# Fitting an antibody to an AlpA family regulator

The surface in question belongs to an AlpA family transcriptional regulator. It comprises a helical stretch with charged and nonpolar side chains, the loops on either side, and part of the C-terminal tail.

Target sequence: MNDLMTLADIAIMNKCSERHARDVLVKLPGFPGEAPTSTPRNRLWLRSEVRAFIHRKPAQITHIRLKAA

The binder is an antibody Fv, numbered sequentially along each chain.

Starting sequences: VH: QVQLQQSGPGLVKPSQTLSLTCGISGDSITSISYYWNWLRQSPSRGLEWLGRTLYVSEWYNDYAVSMKSRITINPDTSRNQFSLQLNSVTPEDTAVYYCARFETDPNGGGVDYFDVWGRGTLVTVSS VL: QSVLTQPPSASGTPGQRVTISCSGSSSNIGSSSVNWYQQVPGKPPKLLIYYNNKRASGVSDRFSGSKSGTSASLAISGLQSEDEADYYCEADDSSLSGDVFGGGTKLTVL

Predicted starting complex, target first:
Amino acid sequence: MNDLMTLADIAIMNKCSERHARDVLVKLPGFPGEAPTSTPRNRLWLRSEVRAFIHRKPAQITHIRLKAA
Amino acid sequence: QVQLQQSGPGLVKPSQTLSLTCGISGDSITSISYYWNWLRQSPSRGLEWLGRTLYVSEWYNDYAVSMKSRITINPDTSRNQFSLQLNSVTPEDTAVYYCARFETDPNGGGVDYFDVWGRGTLVTVSS
Amino acid sequence: QSVLTQPPSASGTPGQRVTISCSGSSSNIGSSSVNWYQQVPGKPPKLLIYYNNKRASGVSDRFSGSKSGTSASLAISGLQSEDEADYYCEADDSSLSGDVFGGGTKLTVL
């Protein structure tokens, strides 16, 4: 429970809008699944898993976005 | 540079389906970080977001609650375009319709806005 | 009726400072950033301010934005005749899962 993150918490950690976290970030390949305690009205993720994803080498995902732009 | 080219008829009869197409040049419709949107504008309603399509490993669509029962947005990757279908139109659907790209980039310091717009298409719904 | 509320018109004389308000709710402005768009007649909207107070590329520093609680404000200092346009605020609305706009403000330079 103490290690659970909401979409707002994920957005703060990733330094993006909650809209981006909701619509893009959590849908990216490799983004962790929701925690067992997650519900549709209160979506939750494990902090350790989200932190591992966000602090991984994101060059592949960033590179794709930069090329598209 | 990215450009959006709109096409479709400007006159539609009540109860028929409004159909518009937006072609994309200078970018791919599957580019991550971009939402592809339809909006409309009328004197009585101002700017109104209708819906969007986006690709994140698969296609996702979101529609305005007021439009959900009548709207479909379809991406077409082979033609690099996306379409709007609005069923059962009435004169209240008369508006200038825009397609627009919405850019979101977590590394861009708050980039989260509509950055490229089509020229607009006036669609009149009248007998 | 627009979800975000703006005054329908605003006016000022050249050189003056004008503000345009945008009022929303906890589900939109209260929980997300606000963008502002300028629309010259006959053209599509153009991004002016994003993330509450950041100017888009090429936008004069006469334009500034702010947000407090569930309200946002666009300020234009040193008003010029070319500032005559319609101005729209925009934000994400979590309860509607989509974008909401203000009704627009027509700015007249007297």

All structures and outcomes here are computed, with a model judging each mutant's interface, and none is measured. Every mutant is built on the running best and compared with it. At the outset, the model cannot place the antibody on the target with confidence.

## The heavy-chain loops

The first mutant has valine in place of heavy-chain Thr104 and glutamine in place of heavy-chain Asp112, both in CDR-H3. Neither original residue has reliable contacts to inspect. The mutant ranks lower, and the starting design stays. A hydroxyl and a negative charge are gone, but the placement remains too uncertain to say which matters.

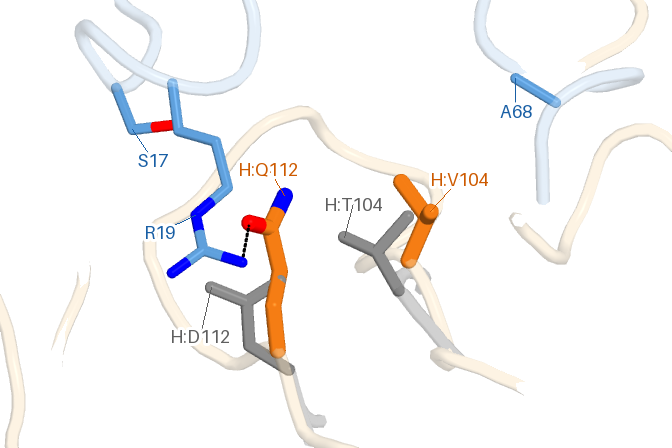
Heavy-chain Val104 and Gln112 appear with target Ser17, Arg19 and Ala68, the old binder laid onto the new pose, with old side chains gray, new ones orange and target residues blue. These views use one predicted model apiece and draw its polar contacts as dashes; only those that persist from model to model count as bonds in the text.

Next come glycine in place of heavy-chain Ser33, in CDR-H1, and serine in place of heavy-chain Pro106, in CDR-H3, again with no known partners. The pair is predicted to be advantageous and becomes the running best. A credible complex emerges, with Gly33 grazing target Val24 and Ser106 resting against target His20. Both changes allow more backbone freedom, which may help the loops settle, though their contributions cannot be separated.

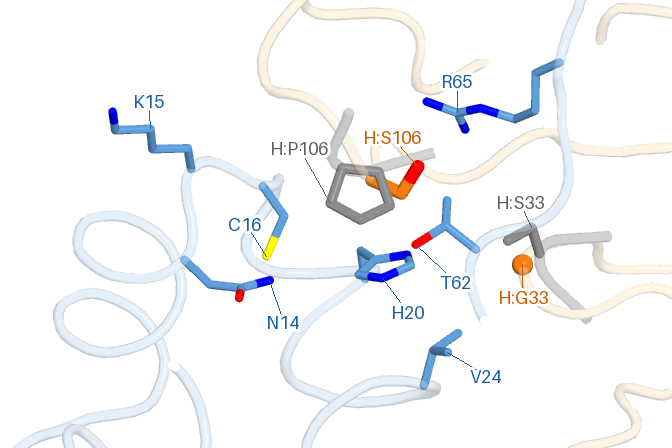
Heavy-chain Gly33 and Ser106 are shown with target residues including His20 and Val24.

Now take methionine in place of heavy-chain Ser57 and glutamate in place of heavy-chain Asp105. Ser57, in CDR-H2, brushes target Lys27, while Asp105, in CDR-H3, lies against target Ser17 and shares a backbone hydrogen bond with it. The ranking is essentially unchanged, so neither is kept. The antibody shifts: Met57 meets target Pro29, but Glu105 loses the hydrogen bond and only skims target Cys16 and His20. Gain and loss may cancel.

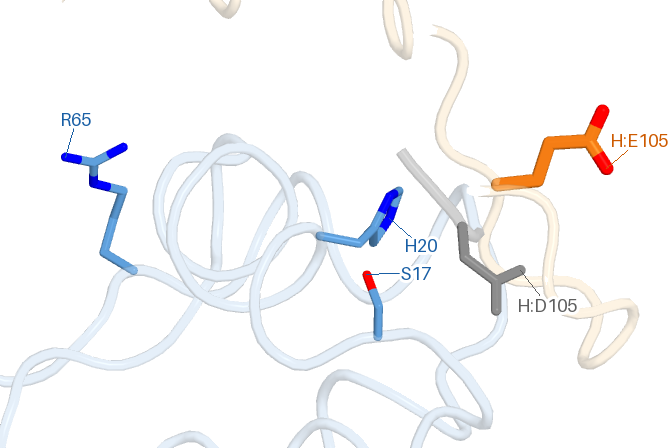
Heavy-chain Glu105 in place of Asp105 is shown with target Ser17, His20 and Arg65.

Another mutant combines leucine in place of heavy-chain Val56 with tryptophan in place of light-chain Ser57. Val56, in CDR-H2, nestles among target Val24, Lys27 and Leu28; Ser57, in CDR-L2, has no lasting partner. Predicted binding is far worse, and both are discarded. The model can no longer position the antibody reliably. Leucine may be too long for a patch that suits valine, although this pair alone cannot show that.

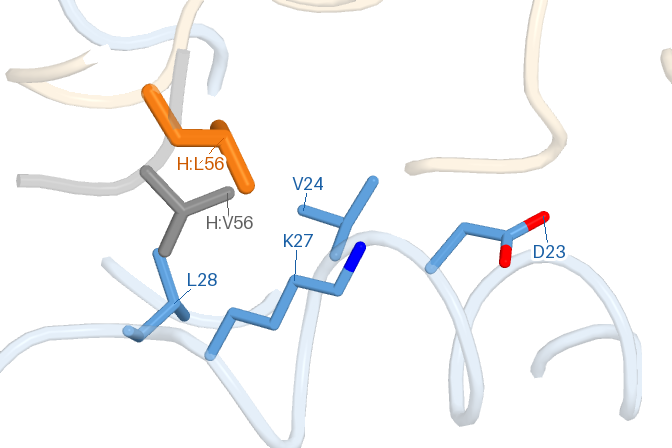
Heavy-chain Leu56 in place of Val56 is shown with target Asp23, Val24, Lys27 and Leu28.

## CDR-H3 and its neighbours

Consider threonine in place of heavy-chain Ser31 together with serine in place of heavy-chain Thr104. Ser31, in CDR-H1, makes no regular contact, whereas Thr104 leans on target His20 and hydrogen-bonds to it. This mutant ranks higher, and both changes carry forward. Ser104 preserves those interactions and Thr31 adds none, leaving the gain unexplained. A hydroxyl at 104 plausibly suits the histidine, consistent with the earlier valine mutant.

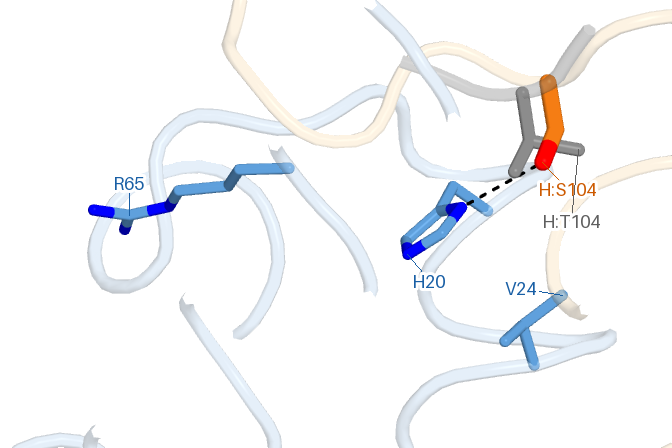
Heavy-chain Ser104 in place of Thr104 is shown with target His20, Val24 and Arg65.

Two CDR-H3 changes follow: isoleucine in place of heavy-chain Phe102, which lies against target Arg19, and valine in place of heavy-chain Gly109, which has no stable partner. The result is predicted to bind better and becomes the running best. Ile102 only brushes Arg19, Val109 remains out of contact, and the antibody repositions. Arg19 gains a hydrogen bond from heavy-chain Tyr35, but loses salt bridges to heavy-chain Asp112 and light-chain Glu90 and comes near the similarly charged heavy-chain Arg52. Heavy-chain Asp62 moves away from target Asp23, presumably easing repulsion. The benefit may lie in this overall rearrangement.

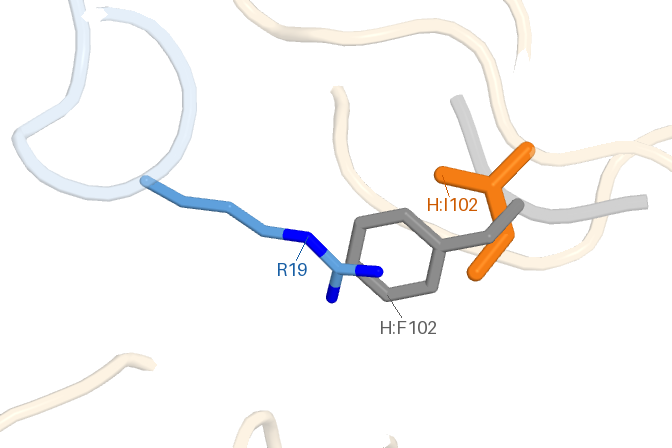
Heavy-chain Ile102 in place of Phe102 is shown with target Arg19.

In the same loop, leucine in place of heavy-chain Val111 alters a residue with no persistent target contact. The change is predicted to be advantageous and is retained. Leu111 finds no steady partner either, so any effect is probably indirect, perhaps through loop shape.

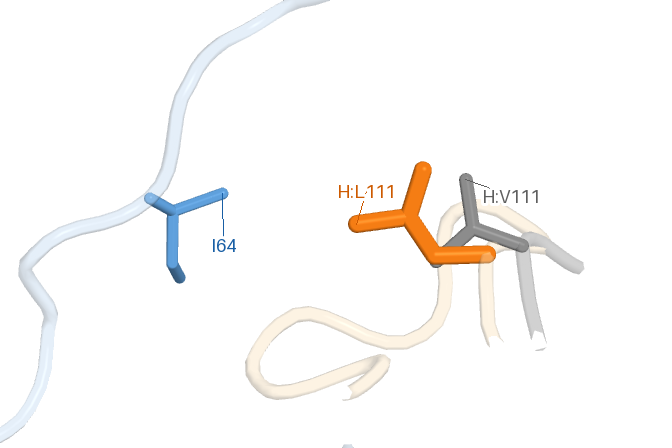
Heavy-chain Leu111 in place of Val111 is shown with target Ile64.

## CDR-H1 and the light-chain loops

The next mutant has leucine in place of heavy-chain Gly33 and glycine in place of light-chain Asp92. Gly33 grazes target Val24. Asp92, in CDR-L3, sits against target Arg19 and forms salt bridges with both Arg19 and Arg22. The pair is predicted to be severely damaging and is dropped. No dependable complex remains. Removing a carboxylate that serves two arginines is a likely cause, though leucine could also crowd Val24.

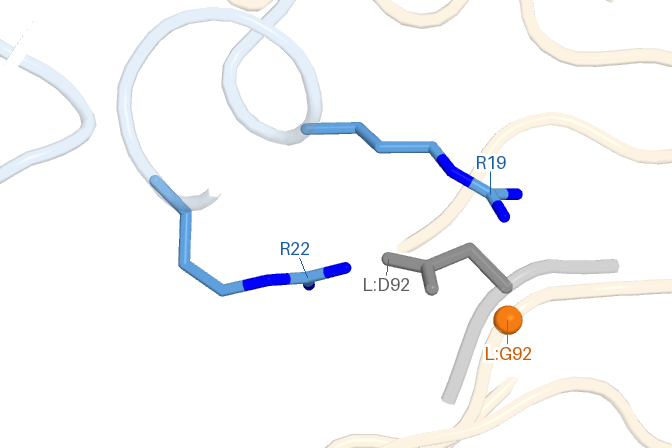
Light-chain Gly92 in place of Asp92 is shown with target Arg19 and Arg22, the mutant laid onto the earlier pose.

Phenylalanine in place of heavy-chain Tyr34 removes a hydroxyl from a CDR-H1 residue that has no regular target partner. The change is predicted to be tolerated, without advantage, and Tyr34 stays. The antibody shifts, bringing Phe34 lightly against target Arg65 and heavy-chain Thr31 more firmly against it. The hydroxyl appears dispensable, and these added contacts bring no net benefit.

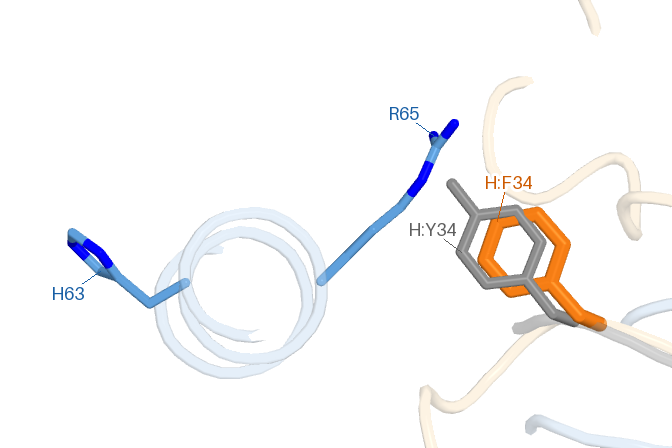
Heavy-chain Phe34 in place of Tyr34 is shown with target His63 and Arg65.

Tryptophan in place of light-chain Ser57 now appears alone, with the serine just reaching target Ala69. It ranks about level with the running best and is not adopted. Trp57 makes no lasting contact, suggesting a peripheral position. This points toward heavy-chain Leu56 as the trouble in the earlier pair, although the background has since changed.

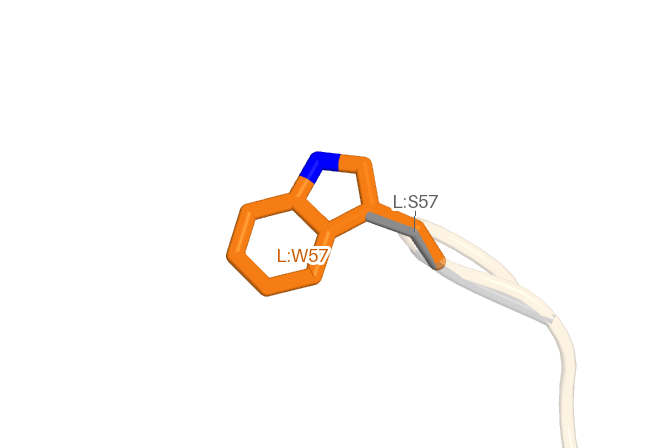
Light-chain Trp57 in place of Ser57 is shown with the old binder laid onto the new pose and no target residue near enough to draw.

## Around Arg19 and the central helix

Histidine in place of heavy-chain Ile102 is paired with serine in place of light-chain Ala56, in CDR-L2. The old residues lightly touch target Arg19 and Ala69, respectively. This mutant ranks far lower and is set aside. His102 still skims Arg19, while Ser56 loses Ala69. Heavy-chain Asp112 trades its hydrogen bond to target Ser17 for a salt bridge with Arg19, and heavy-chain Asp105 gains a backbone hydrogen bond to Ser17. Heavy-chain Gly108 loses its backbone bond to target Lys15. A more polar residue at 102 may unsettle the loop; an extra salt bridge does not guarantee a higher rank.

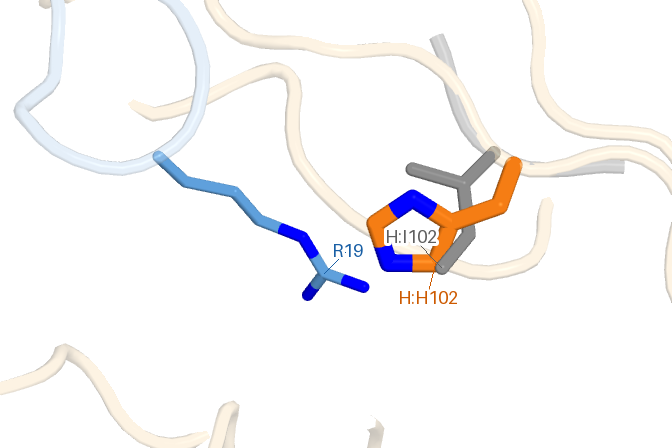
Heavy-chain His102 in place of Ile102 is shown with target Arg19.

Two acids are replaced next, with leucine in place of heavy-chain Glu103 and tyrosine in place of light-chain Asp99. Glu103, in CDR-H3, has no consistent target contact; Asp99, in CDR-L3, forms a salt bridge with target Arg19. The mutant is predicted to bind much worse, and the running best stands. Its placement becomes uncertain. The lost salt bridge is an obvious suspect, but Glu103 may also support the loop or complement this basic surface.

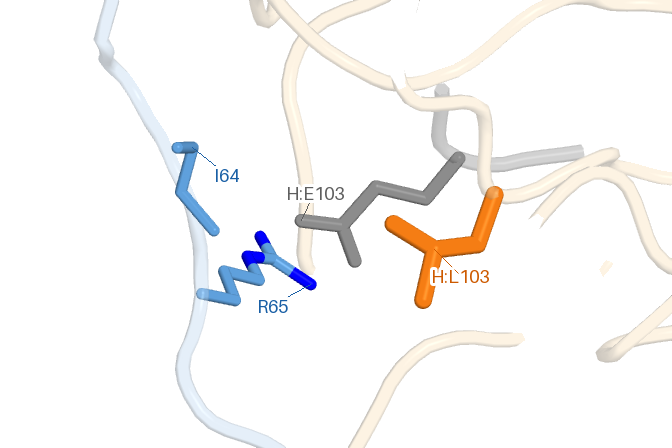
Heavy-chain Leu103 in place of Glu103 is shown with target Ile64 and Arg65, the mutant laid onto the earlier pose.

Proline in place of heavy-chain Tyr34 comes with asparagine in place of heavy-chain Ser106. Tyr34 has no steady partner, and Ser106 rests against target His20. Together they rank much lower, so neither survives. Asn106 keeps His20 and adds target Leu66, while Pro34 stays out of contact, so the contacts do not explain the drop. Since phenylalanine is tolerated at 34, losing the ring or constraining the backbone may be responsible.

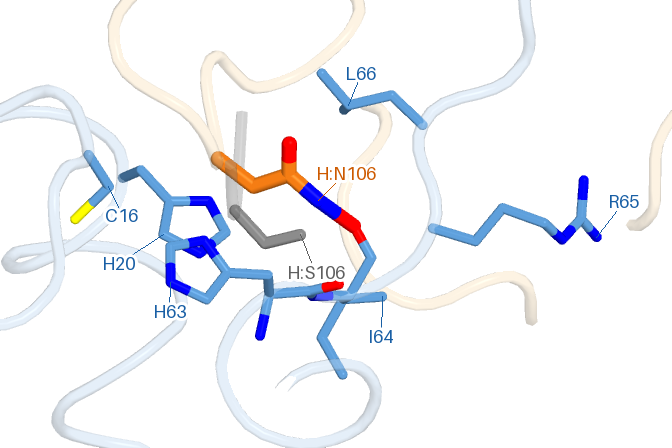
Heavy-chain Asn106 in place of Ser106 is shown with target residues including His20 and Leu66.

Another mutant carries tyrosine in place of heavy-chain Val56 and tryptophan in place of heavy-chain Glu103. Val56 fits against target Val24, Lys27 and Leu28, while Glu103 lacks a regular partner. These changes are predicted to be highly damaging and are rejected. The model again finds no trustworthy arrangement. Both larger residues tried at 56 accompany steep falls, suggesting limited room, but so do both replacements of Glu103.

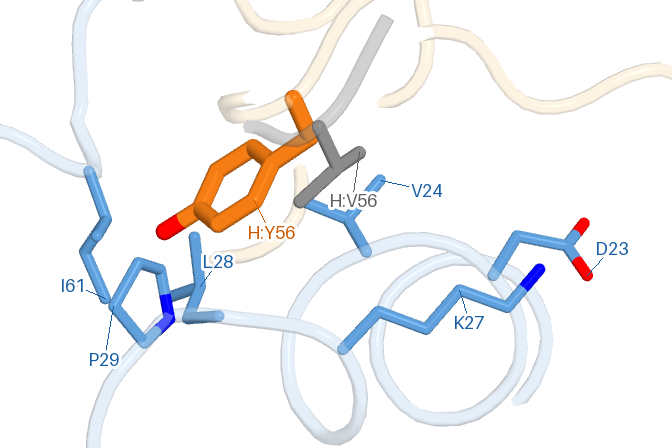
Heavy-chain Tyr56 in place of Val56 is shown with target residues including Val24, Lys27 and Leu28, the mutant laid onto the earlier pose.

Then comes methionine in place of heavy-chain Asp112, with proline in place of light-chain Ser57. Asp112 hydrogen-bonds to target Ser17 and lies against target Arg19; Ser57 brushes target Ala69. The ranking falls steeply, and the running best is retained. The complex is no longer well defined. Methionine cannot reproduce the carboxylate's hydrogen bonding, and the earlier glutamine mutant also ranks lower, though proline could separately distort CDR-L2.

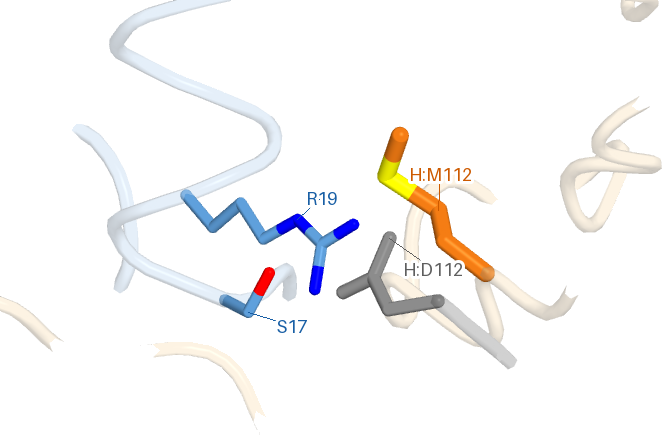
Heavy-chain Met112 in place of Asp112 is shown with target Ser17 and Arg19.

## The assembled interface

The best design overall is the mutant that introduces Leu111. It carries heavy-chain Thr31, Gly33, Ile102, Ser104, Ser106, Val109 and Leu111, with the light chain unchanged. It ranks far above the start, and its predicted interface is confident.

Final sequences: VH: QVQLQQSGPGLVKPSQTLSLTCGISGDSITTIGYYWNWLRQSPSRGLEWLGRTLYVSEWYNDYAVSMKSRITINPDTSRNQFSLQLNSVTPEDTAVYYCARIESDSNGVGLDYFDVWGRGTLVTVSS VL: QSVLTQPPSASGTPGQRVTISCSGSSSNIGSSSVNWYQQVPGKPPKLLIYYNNKRASGVSDRFSGSKSGTSASLAISGLQSEDEADYYCEADDSSLSGDVFGGGTKLTVL

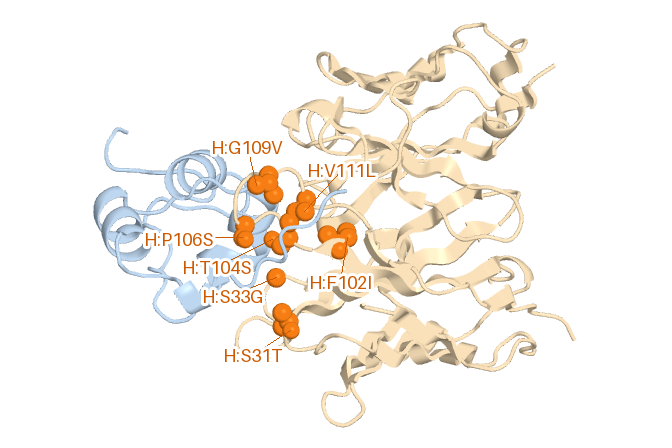
The final complex shows the target in pale blue and the binder in pale orange, with side chains that differ from the start as orange spheres.

The predictions favor acidic partners for target Arg19 and Arg22, supplied by light-chain Asp92 and Asp99. Heavy-chain Tyr35 hydrogen-bonds to target Arg19 and Asp23. Heavy-chain Arg52 also pairs with Asp23, though it sits close to both target arginines.

Along target Lys15 to His20, the predictions favor small polar side chains and backbone pairing. Heavy-chain Ser104 and Ser106 meet His20, Asp112 bonds to Ser17, and the backbones of Asp105 and Gly108 bond to Ser17 and Lys15. A nonpolar residue seems preferable at heavy-chain 102.

The patch of target Val24, Lys27 and Leu28 appears to suit a compact hydrophobic residue, heavy-chain Val56, with Gly33 and Tyr60 nearby. At the tail, heavy-chain Tyr113 and light-chain Tyr50 cover target Ala69.

The predictions argue against bulk at heavy-chain 33 or 56, proline at heavy-chain 34, and removing the acids of CDR-L3 or heavy-chain Glu103 and Asp112. Because these warnings come from paired changes, each remains an inference.